The target is a DUF3455 domain-containing protein from Cyanophyceae.

Target sequence: MRYTALFTTGLLAALGGSTLAQTDSLPSEIQAPADQQLLLTARAEGDQIYICQAKADAPNQFEWTLKAPEAVLYDERGQEIGHHYGGPSWELQDGSKIVGQLYSRVDAPQPDAIPWLLLQVKSHEGNGELNAINWIQRVNTVGGKAPVTGCDAANQNQEIRVGYSADYYFLGQE

Starting minibinder: MEDVSLSEEFKELLENAGTNEGRDKLMEFVLENGPSVGFSPKEQAKFLELKRRIEAGDISALSELWKLIQEVFMI

Co-folded model of the target and the binder:
């Protein structure tokens, strides 16, 4: 049975849907220490990369396993400023790079979105805007969760890409 | 000849962990070098628990170790 009940002309963002959540109203679980302040924001657009692997303790059972993110980072004007990849790593075009370490998480409000995170920076490389960053928040996540099906022995080692977007807030001391 | 630091070796293992063989090599590296791979105190406590269980023959701890590595390094 096929039908085309398209009520939504896309309910375009013209209805004033504000996407800006640049406030201190984040869930308490992922708030950074009080002496840290927002120094840089980026919007990430990309993929969570999963691979079909046998379970480490049950080689006849299979699951989609997170391999790495791969995303482009954009500034507030939509210009590419860097990349986000495994480590987890954030690297800007100015040559600065940080590696984070998960500190806490909370479920995203959207049920199919990857969690919101607080990460502590564990290393800095290069020179640039990321050198001052001590904490990272991933918020306003959309998509990115692994499929619940489709991984078995027949497609072991297959990679899939699941699209996601998020805001990354980078915090440090002045 | 190339000198391989623990940091460089760990980065290569992370990049290659997408296969079963690569995952197993990464997990072996973490079991041997856990304190030096950059765990927080909570993660280090969990790692030490898992290591004891693996050494005692509890193979379910292998999947738990893999989940810890993913949560710490692959998100």
């Amino acid at each position: 049975m096929r039908y085309t009940a398209l009520f939504t002309t896309g309910l375009l963002a013209a209805l004033g849907g504000s996407t800006l959540a640049q406030t201190d109203s984040l869930p308490s679980e992922i708030q950074a220490p009080a002496d840290q302040q927002l120094l840089l924001t980026a919007r990430a657009e990309g993929d969570q990369i999963y691979i079909c692997q046998a379970k480490a303790d049950a080689p006849n059972q299979f699951e989609w396993t997170l391999k790495a993110p791969e995303a482009v980072l954009y500034d507030e004007r939509g210009q590419e400023i860097g990349h986000h990849y495994g480590g987890p790593s954030w690297e800007l075009q100015d040559g600065s790079k940080i590696v984070g370490q998960l500190y806490s998480r909370v479920d995203a409000p959207q049920p199919d979105a990857i969690p919101w995170l607080l990460l502590q920076v564990k290393s800095h490389e290069g020179n640039g805007e990321l050198n001052a960053i001590n904490w990272i928040q991933r918020v306003n996540t959309v998509g990115g969760k692994a499929p619940v099906t489709g991984c078995d022995a027949a497609n072991q080692n297959q990679e899939i890409r699941v699209g996601y977007s998020a805001d990354y807030y980078f915090l440090g001391q002045e | 000849m190339e000198d391989v630091s623990l940091s460089e070796e760990f980065k290569e293992l992370l990049e290659n962990a997408g296969t079963n063989e690569g995952r197993d090599k990464l997990m072996e590296f973490v079991l041997e070098n856990g304190p030096s791979v950059g765990f927080s105190p909570k993660e280090q406590a969990k790692f030490l628990e898992l290591k004891r269980r693996i050494e005692a023959g509890d193979i379910s701890a292998l999947s738990e170790l893999w989940k810890l590595i993913q949560e710490v390094f692959m998100i």

Nothing here was measured: the structures and the effects on binding are all computed predictions.

## Variant 1: E15→L, F73→V

The starting design, our first baseline, has no reliable placement on the target, so its E15 in helix 1 and F73 in helix 4 have no assignable contacts. Introduced into this baseline, E15→L and F73→V produce a predicted loss in binding. The placement stays uncertain, leaving no structural explanation, and both are dropped.

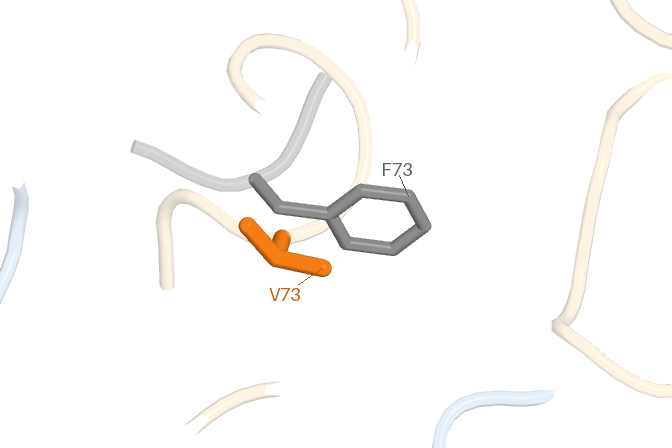
F73→V, with the old binder laid onto the new pose and no target residue near enough to draw; close-ups show old side chains gray, new ones orange and target residues blue. Throughout, dashed lines are the polar contacts of just the one model drawn; some don't hold up in repeat predictions, and the text doesn't count them.

## Variant 2: K42→A, I75→P

K42→A removes a charge from helix 3, and I75→P restrains the binder's C-terminus; neither old residue has a defined partner. Binding-wise, the variant is predicted to be impaired. It too fails to settle on the target, so contacts cannot say why, and the baseline stands.

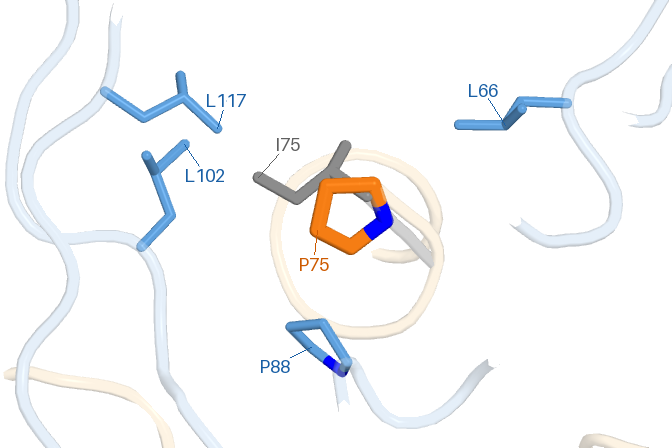
I75→P, with target L66, P88, L102 and L117.

## Variant 3: A17→Q, Q70→H, F73→D

A17→Q lies in helix 1, and Q70→H and F73→D in helix 4, again without known contacts. It would seem that they leave predicted affinity lower. No dependable complex emerges to explain this, and the mutations are discarded.

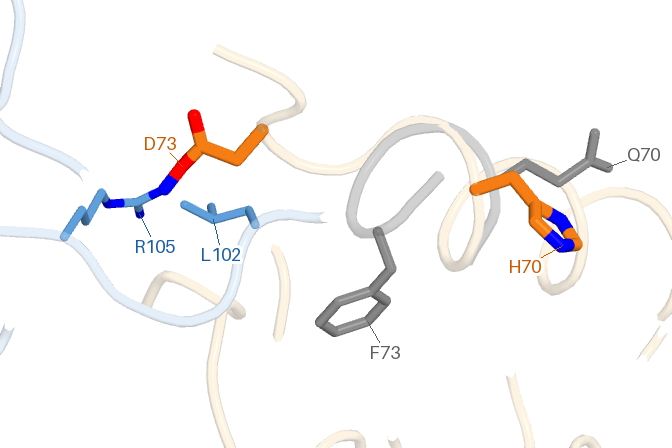
F73→D and Q70→H, with target L102 and R105 and the old binder laid onto the new pose.

## Variant 4: M74→I

M74→I puts a β-branched side chain in the C-terminal tail, where the methionine has no defined contacts. It produces a predicted gain in binding and becomes the baseline. The binder now docks credibly, with I74 against target L66 and K67. The less flexible isoleucine may help seat the tail on that leucine and the lysine's aliphatic stem, at least in this sequence background.

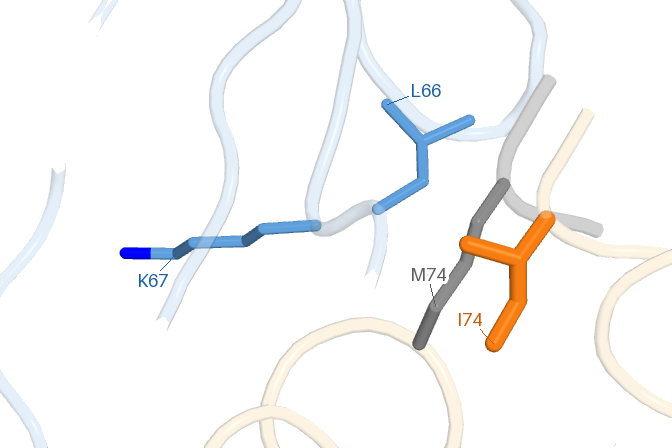
M74→I, with target L66 and K67.

## Variant 5: N20→L, I59→R, S63→A

Binder N20, in helix 2, hydrogen-bonds to the backbone of target A54. In helix 4, I59 grazes target D57, while S63 hydrogen-bonds to that aspartate's side chain and backbone. Binding-wise, the N20→L, I59→R, S63→A variant is severely impaired in the prediction and is not kept.

The docking becomes unreliable. Neither a leucine nor an alanine side chain can hydrogen-bond, which plausibly releases this edge of the interface, though no mutation is tested alone.

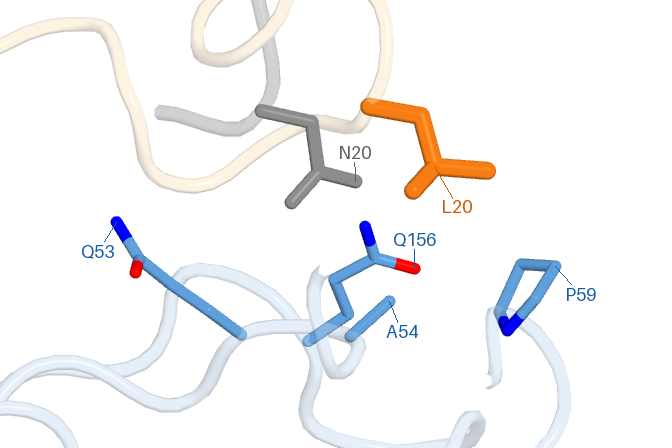
N20→L, with target Q53, A54, P59 and Q156.

## Variant 6: G18→M, S63→K, Q70→N

The backbone of binder loop residue G18 hydrogen-bonds to target Q53, S63 holds target D57, and Q70 brushes target T65 and L66. It would seem that G18→M, S63→K and Q70→N leave computed affinity far lower, so the baseline stays.

Again there is no trustworthy complex. The loop may need glycine's backbone freedom, and lysine may be too long to replace serine, but these effects cannot be separated.

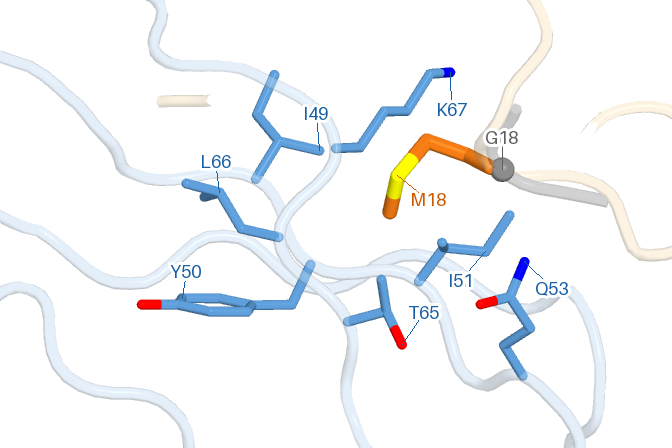
G18→M, with the variant laid onto the earlier pose near target residues including I51, Q53 and T65.

## Variant 7: R23→L, Q70→F, V72→I

R23, in binder helix 2, lies against target Q53 and A56 and hydrogen-bonds to the A54 backbone. Binder Q70 skims target T65 and L66, while V72 rests on target Q101 and pairs backbone to backbone with L102. Together, R23→L, Q70→F and V72→I produce a large predicted loss in binding and are rejected.

The binder loses its defined position. Removing arginine's reach and hydrogen bond is one likely contributor, and added bulk on helix 4 could be another.

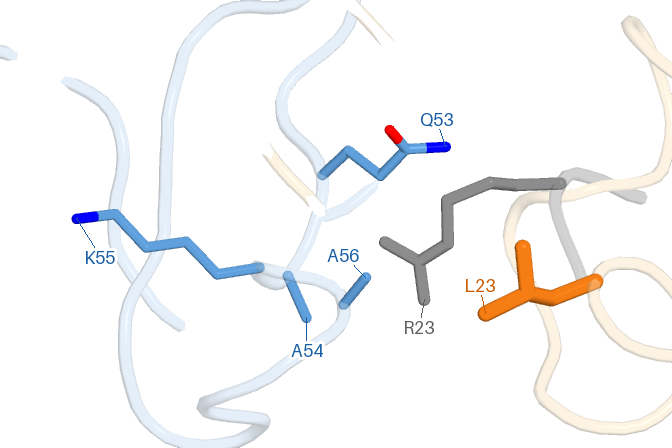
R23→L, with the variant laid onto the earlier pose beside target Q53, A54, K55 and A56.

## Variant 8: E43→L, L62→K

E43, in binder helix 3, makes only glancing contact with target Q101 and L102, and L62 in helix 4 leans on target A56. Binding-wise, the E43→L, L62→K variant is predicted to be greatly improved, and both mutations join the baseline.

L43 now nestles against target L102, and K62 keeps the A56 contact. The binder's N-terminus also engages target K122, through a salt bridge from D3, a hydrogen bond from S5 and packing from L6, while binder W66 stops packing against target Q53. Replacing a carboxylate beside a leucine with a nonpolar group is the most natural explanation, although K62 may contribute.

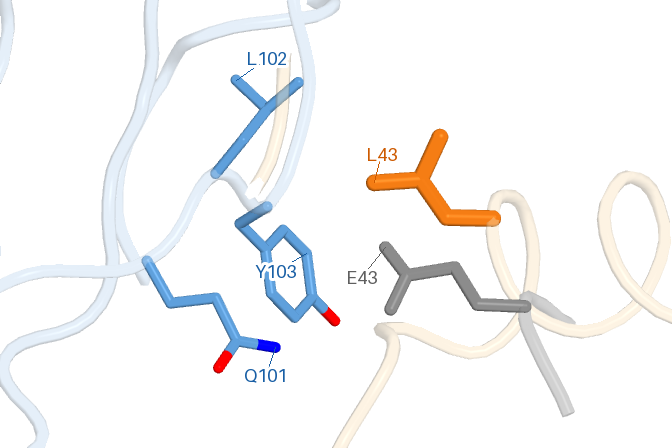
E43→L, with target Q101, L102 and Y103.

## Variant 9: P41→E, L43→F

In binder helix 3, P41 sits against target Y103 and L43 against target L102. It would seem that P41→E and L43→F leave predicted affinity about where it was, and the baseline is retained.

E41 finds no lasting partner, but F43 reaches both L102 and Y103. Binder S40 and N20 gain hydrogen bonds to target Q101 and Q156 respectively, while the N-terminus releases target K122. The gains and losses may simply cancel.

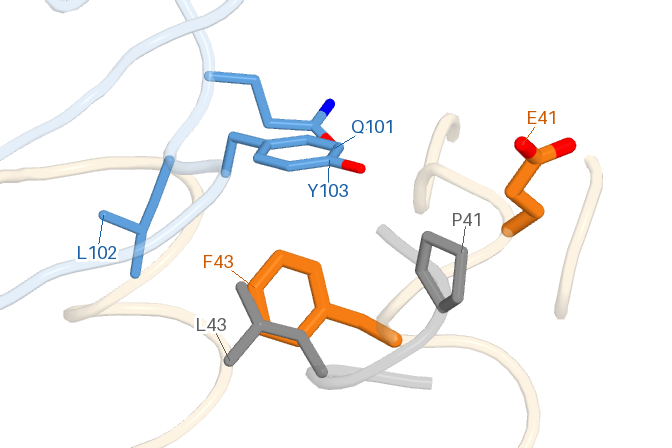
L43→F and P41→E, with target Q101, L102 and Y103.

## Variant 10: A17→L

Binder A17 hydrogen-bonds to target Q53 through its backbone. Introduced into the baseline, A17→L produces a modelled loss in binding and is dropped.

L17 keeps that bond, but binder G18 loses its own bond to Q53 and R23 no longer packs there; S5 switches from target K122 to Q101. The larger side chain probably disturbs how the turn between helices 1 and 2 fits around Q53.

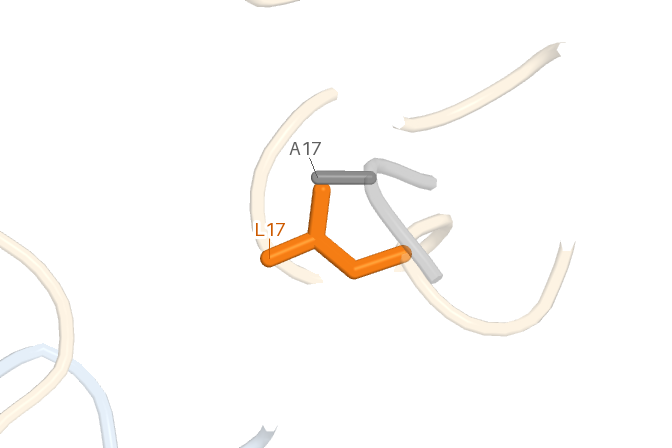
A17→L, with no target residue close enough to draw.

## Variant 11: R23→E, S63→T

Binder R23 contacts target Q53, A54 and A56, and S63 grips target D57. Binding-wise, the R23→E, S63→T variant is predicted to be badly impaired, and it is set aside.

The binder shifts: E23 only grazes target Q53, and T63 skims target K55, A56, D57 and E63. New contacts form, including binder K42 with target Y103, but those with target K122 disappear. An acid near D57 could be repelled, and threonine's methyl could spoil the hydrogen-bond geometry; either might be responsible.

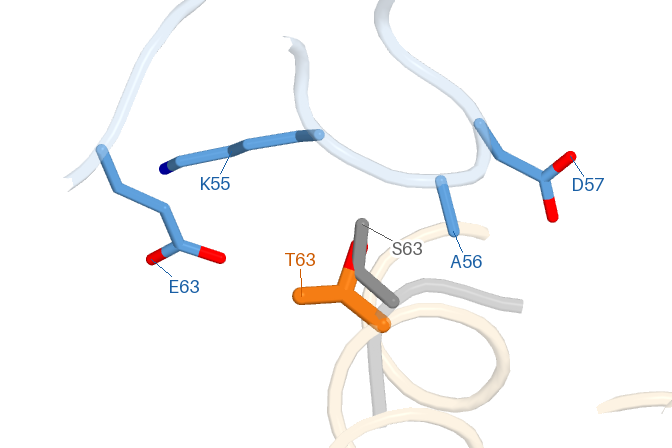
S63→T, with target K55, A56, D57 and E63.

## Variant 12: N20→L, P41→A, I74→R

Binder N20 bonds to the target A54 backbone, P41 touches target Y103, and I74 covers target L66 and K67. It would seem that N20→L, P41→A and I74→R leave expected affinity far lower, so none is kept.

No reliable docking survives. N20→L has now appeared in two such collapses, though never alone, and an arginine beside target K67 is also suspect.

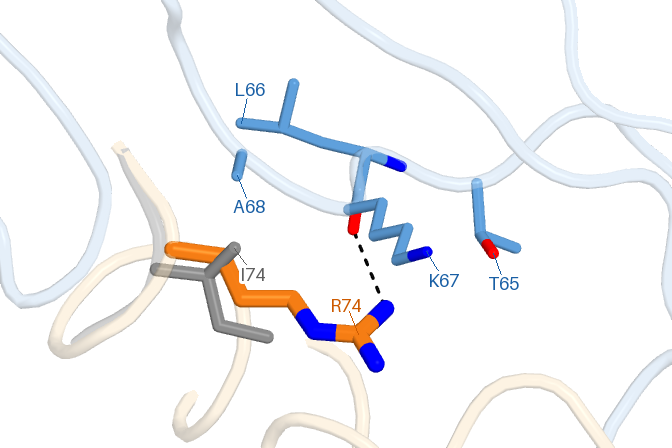
I74→R, with target T65, L66, K67 and A68.

## Variant 13: D3→E, Q70→E

Binder D3 forms a salt bridge with target K122, and Q70 now lies on target T65 and hydrogen-bonds to the L66 backbone. In this baseline, D3→E and Q70→E produce a large predicted loss in binding and are discarded.

E3 has no stable contact, and binder S5 and L6 also leave K122. E70 still bonds to the L66 backbone but packs against L66 instead of T65, and binder W66 loses its hydrogen bond to target Q53. The cost may come from the detached N-terminus, from placing a charge against a leucine, or both.

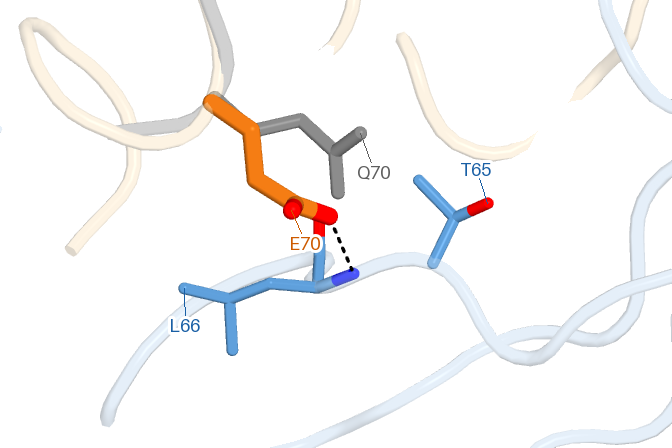
Q70→E, with target T65 and L66.

## Variant 14: V37→N

V37, at the end of binder helix 2, hydrogen-bonds to target Q101 through its backbone. Binding-wise, the V37→N variant is essentially unchanged in the prediction and is not adopted. N37 only brushes target Q101 and K122, and binder S5 loses its bond to K122, suggesting that these peripheral hydrogen bonds matter little.

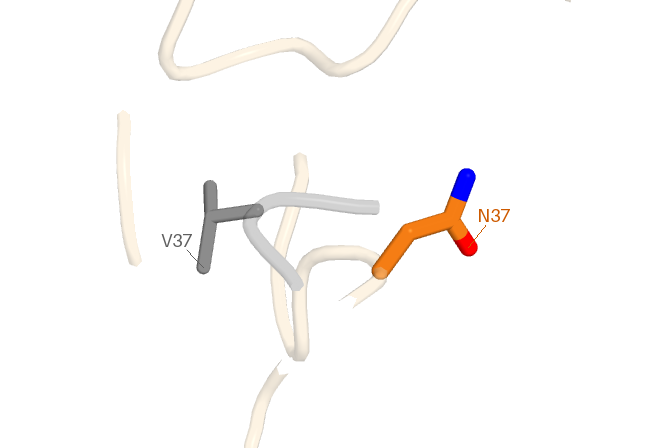
V37→N, with the old binder laid onto the new pose and no target residue near enough to draw.

## Variant 15: I75→P

The binder's terminal I75 rests on target L117. It would seem that I75→P leaves predicted affinity higher, and it enters the baseline.

P75 contacts target P88 as well as L117, so the compact ring probably fits this nonpolar patch better. Binder N20 gains a bond to target Q156, E71 settles against target R105, and S5 moves from target K122 to Q101. The same mutation fared poorly in variant 2, but there it came with K42→A in a binder lacking a settled position.

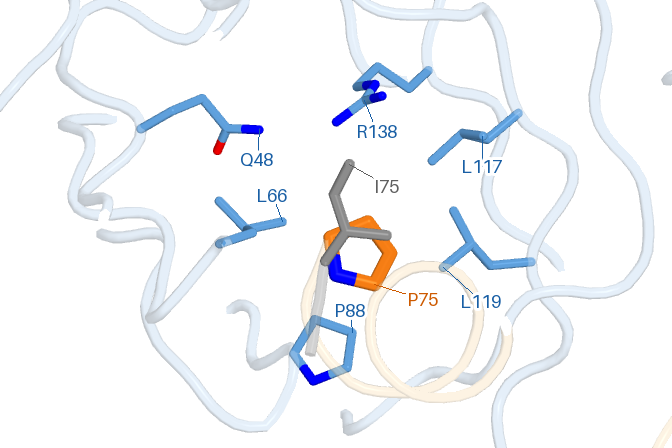
I75→P, with target residues including L66, P88, L117 and L119.

## Variant 16: L14→V, N20→S, E71→K

L14, in binder helix 1, grazes target G87; N20 bonds to target A54 and Q156; and E71, in helix 4, forms a salt bridge with target R105. Binding-wise, the L14→V, N20→S, E71→K variant is computed to be impaired, and the baseline holds.

V14 loses steady contact, and S20 makes neither hydrogen bond. K71 lies against target L102 and R105 without the salt bridge, binder K11 approaches the like-charged target K97, and D3 releases target K122. Poorer charge pairing and lost hydrogen bonds plausibly share the blame.

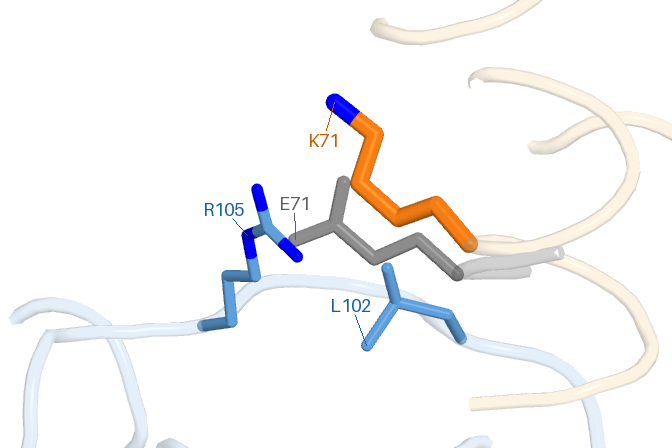
E71→K, with target L102 and R105.

## Variant 17: V72→W

Binder V72 fits against target Q101 and L102 and shares a backbone hydrogen bond with L102. Introduced alone, V72→W produces a large predicted loss in binding and is rejected.

W72 keeps those contacts and adds target Y103, but binder S5 and V37 lose their bonds to Q101, and D3 its salt bridge. Since similar losses were tolerated in variants 9 and 14, the contacts explain this only partly; the indole probably crowds the site.

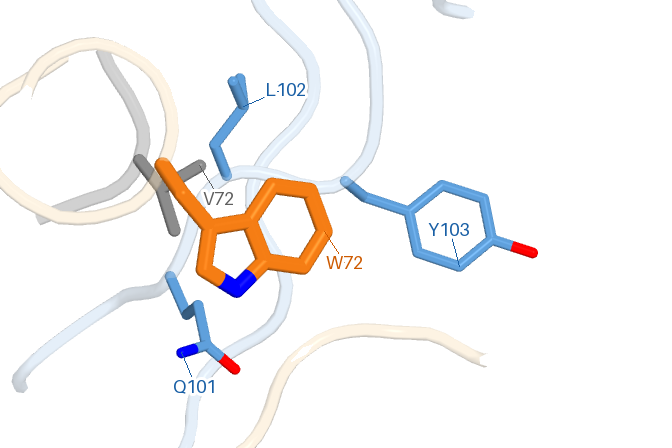
V72→W, with target Q101, L102 and Y103.

## Variant 18: S5→T, D24→N, I74→M

Binder S5 hydrogen-bonds to target Q101, D24 in helix 2 has no steady partner, and I74 touches target L66 and K67. Binding-wise, the S5→T, D24→N, I74→M variant is predicted to be improved and becomes the baseline.

T5 merely brushes target Q101 and K122, N24 stays off the interface, and M74 packs only against L66. These contacts do not explain the gain. The return of methionine does show that isoleucine is not required in this background.

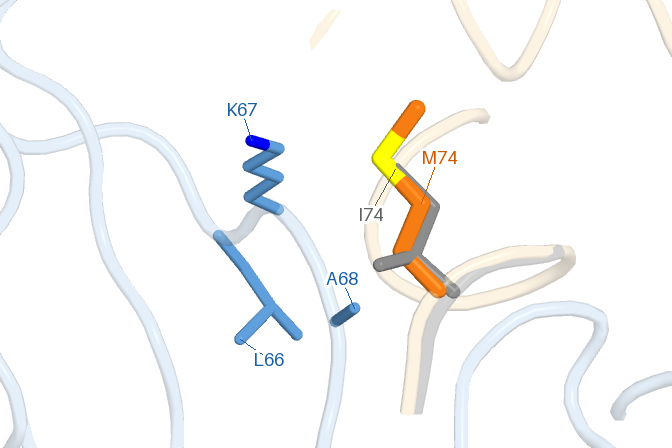
I74→M, with target L66, K67 and A68.

## What the target wants

Variant 18 is the best design overall, with a confidently modelled interface and far better predicted binding than the start. It carries S5→T, D24→N, E43→L, L62→K and I75→P.

Final sequence: MEDVTLSEEFKELLENAGTNEGRNKLMEFVLENGPSVGFSPKLQAKFLELKRRIEAGDISAKSELWKLIQEVFMP

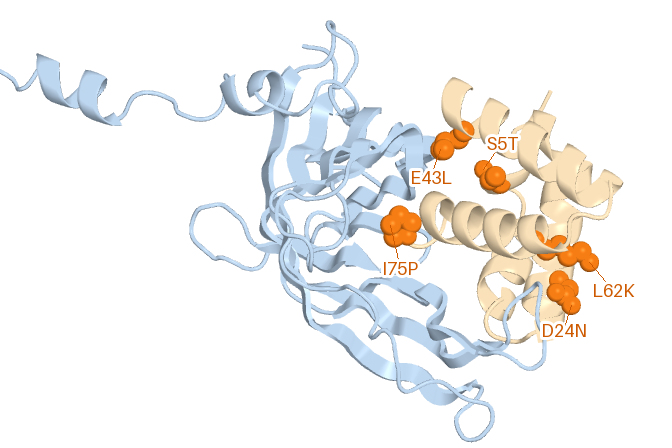
The final complex, with the target pale blue, the binder pale orange and side chains that differ from the start as orange spheres.

Along target Q53 to D57, the predictions favor precise polar contacts. Small binder residues at 17 and 18 let the backbone meet Q53, N20 and R23 hydrogen-bond to the A54 backbone, and S63 holds D57. Nearby, binder W66 and a neutral Q70 lie on target T65. Most of these preferences are inferred from combined mutations.

Around target Q101 to Y103, they favor nonpolar packing: leucine or perhaps phenylalanine at binder position 43, and a compact valine at 72. The tail does best with methionine or isoleucine at 74 against target L66, and proline at 75 against target P88 and L117. Binder D3 and E71 supply acids for target K122 and R105.

The predictions argue against added bulk at binder positions 17 and 72 and, less certainly, against replacing the hydrogen-bonding side chains at 20, 23 and 63, placing an acid at 43 or 70, or placing a positive charge at 71 or 74.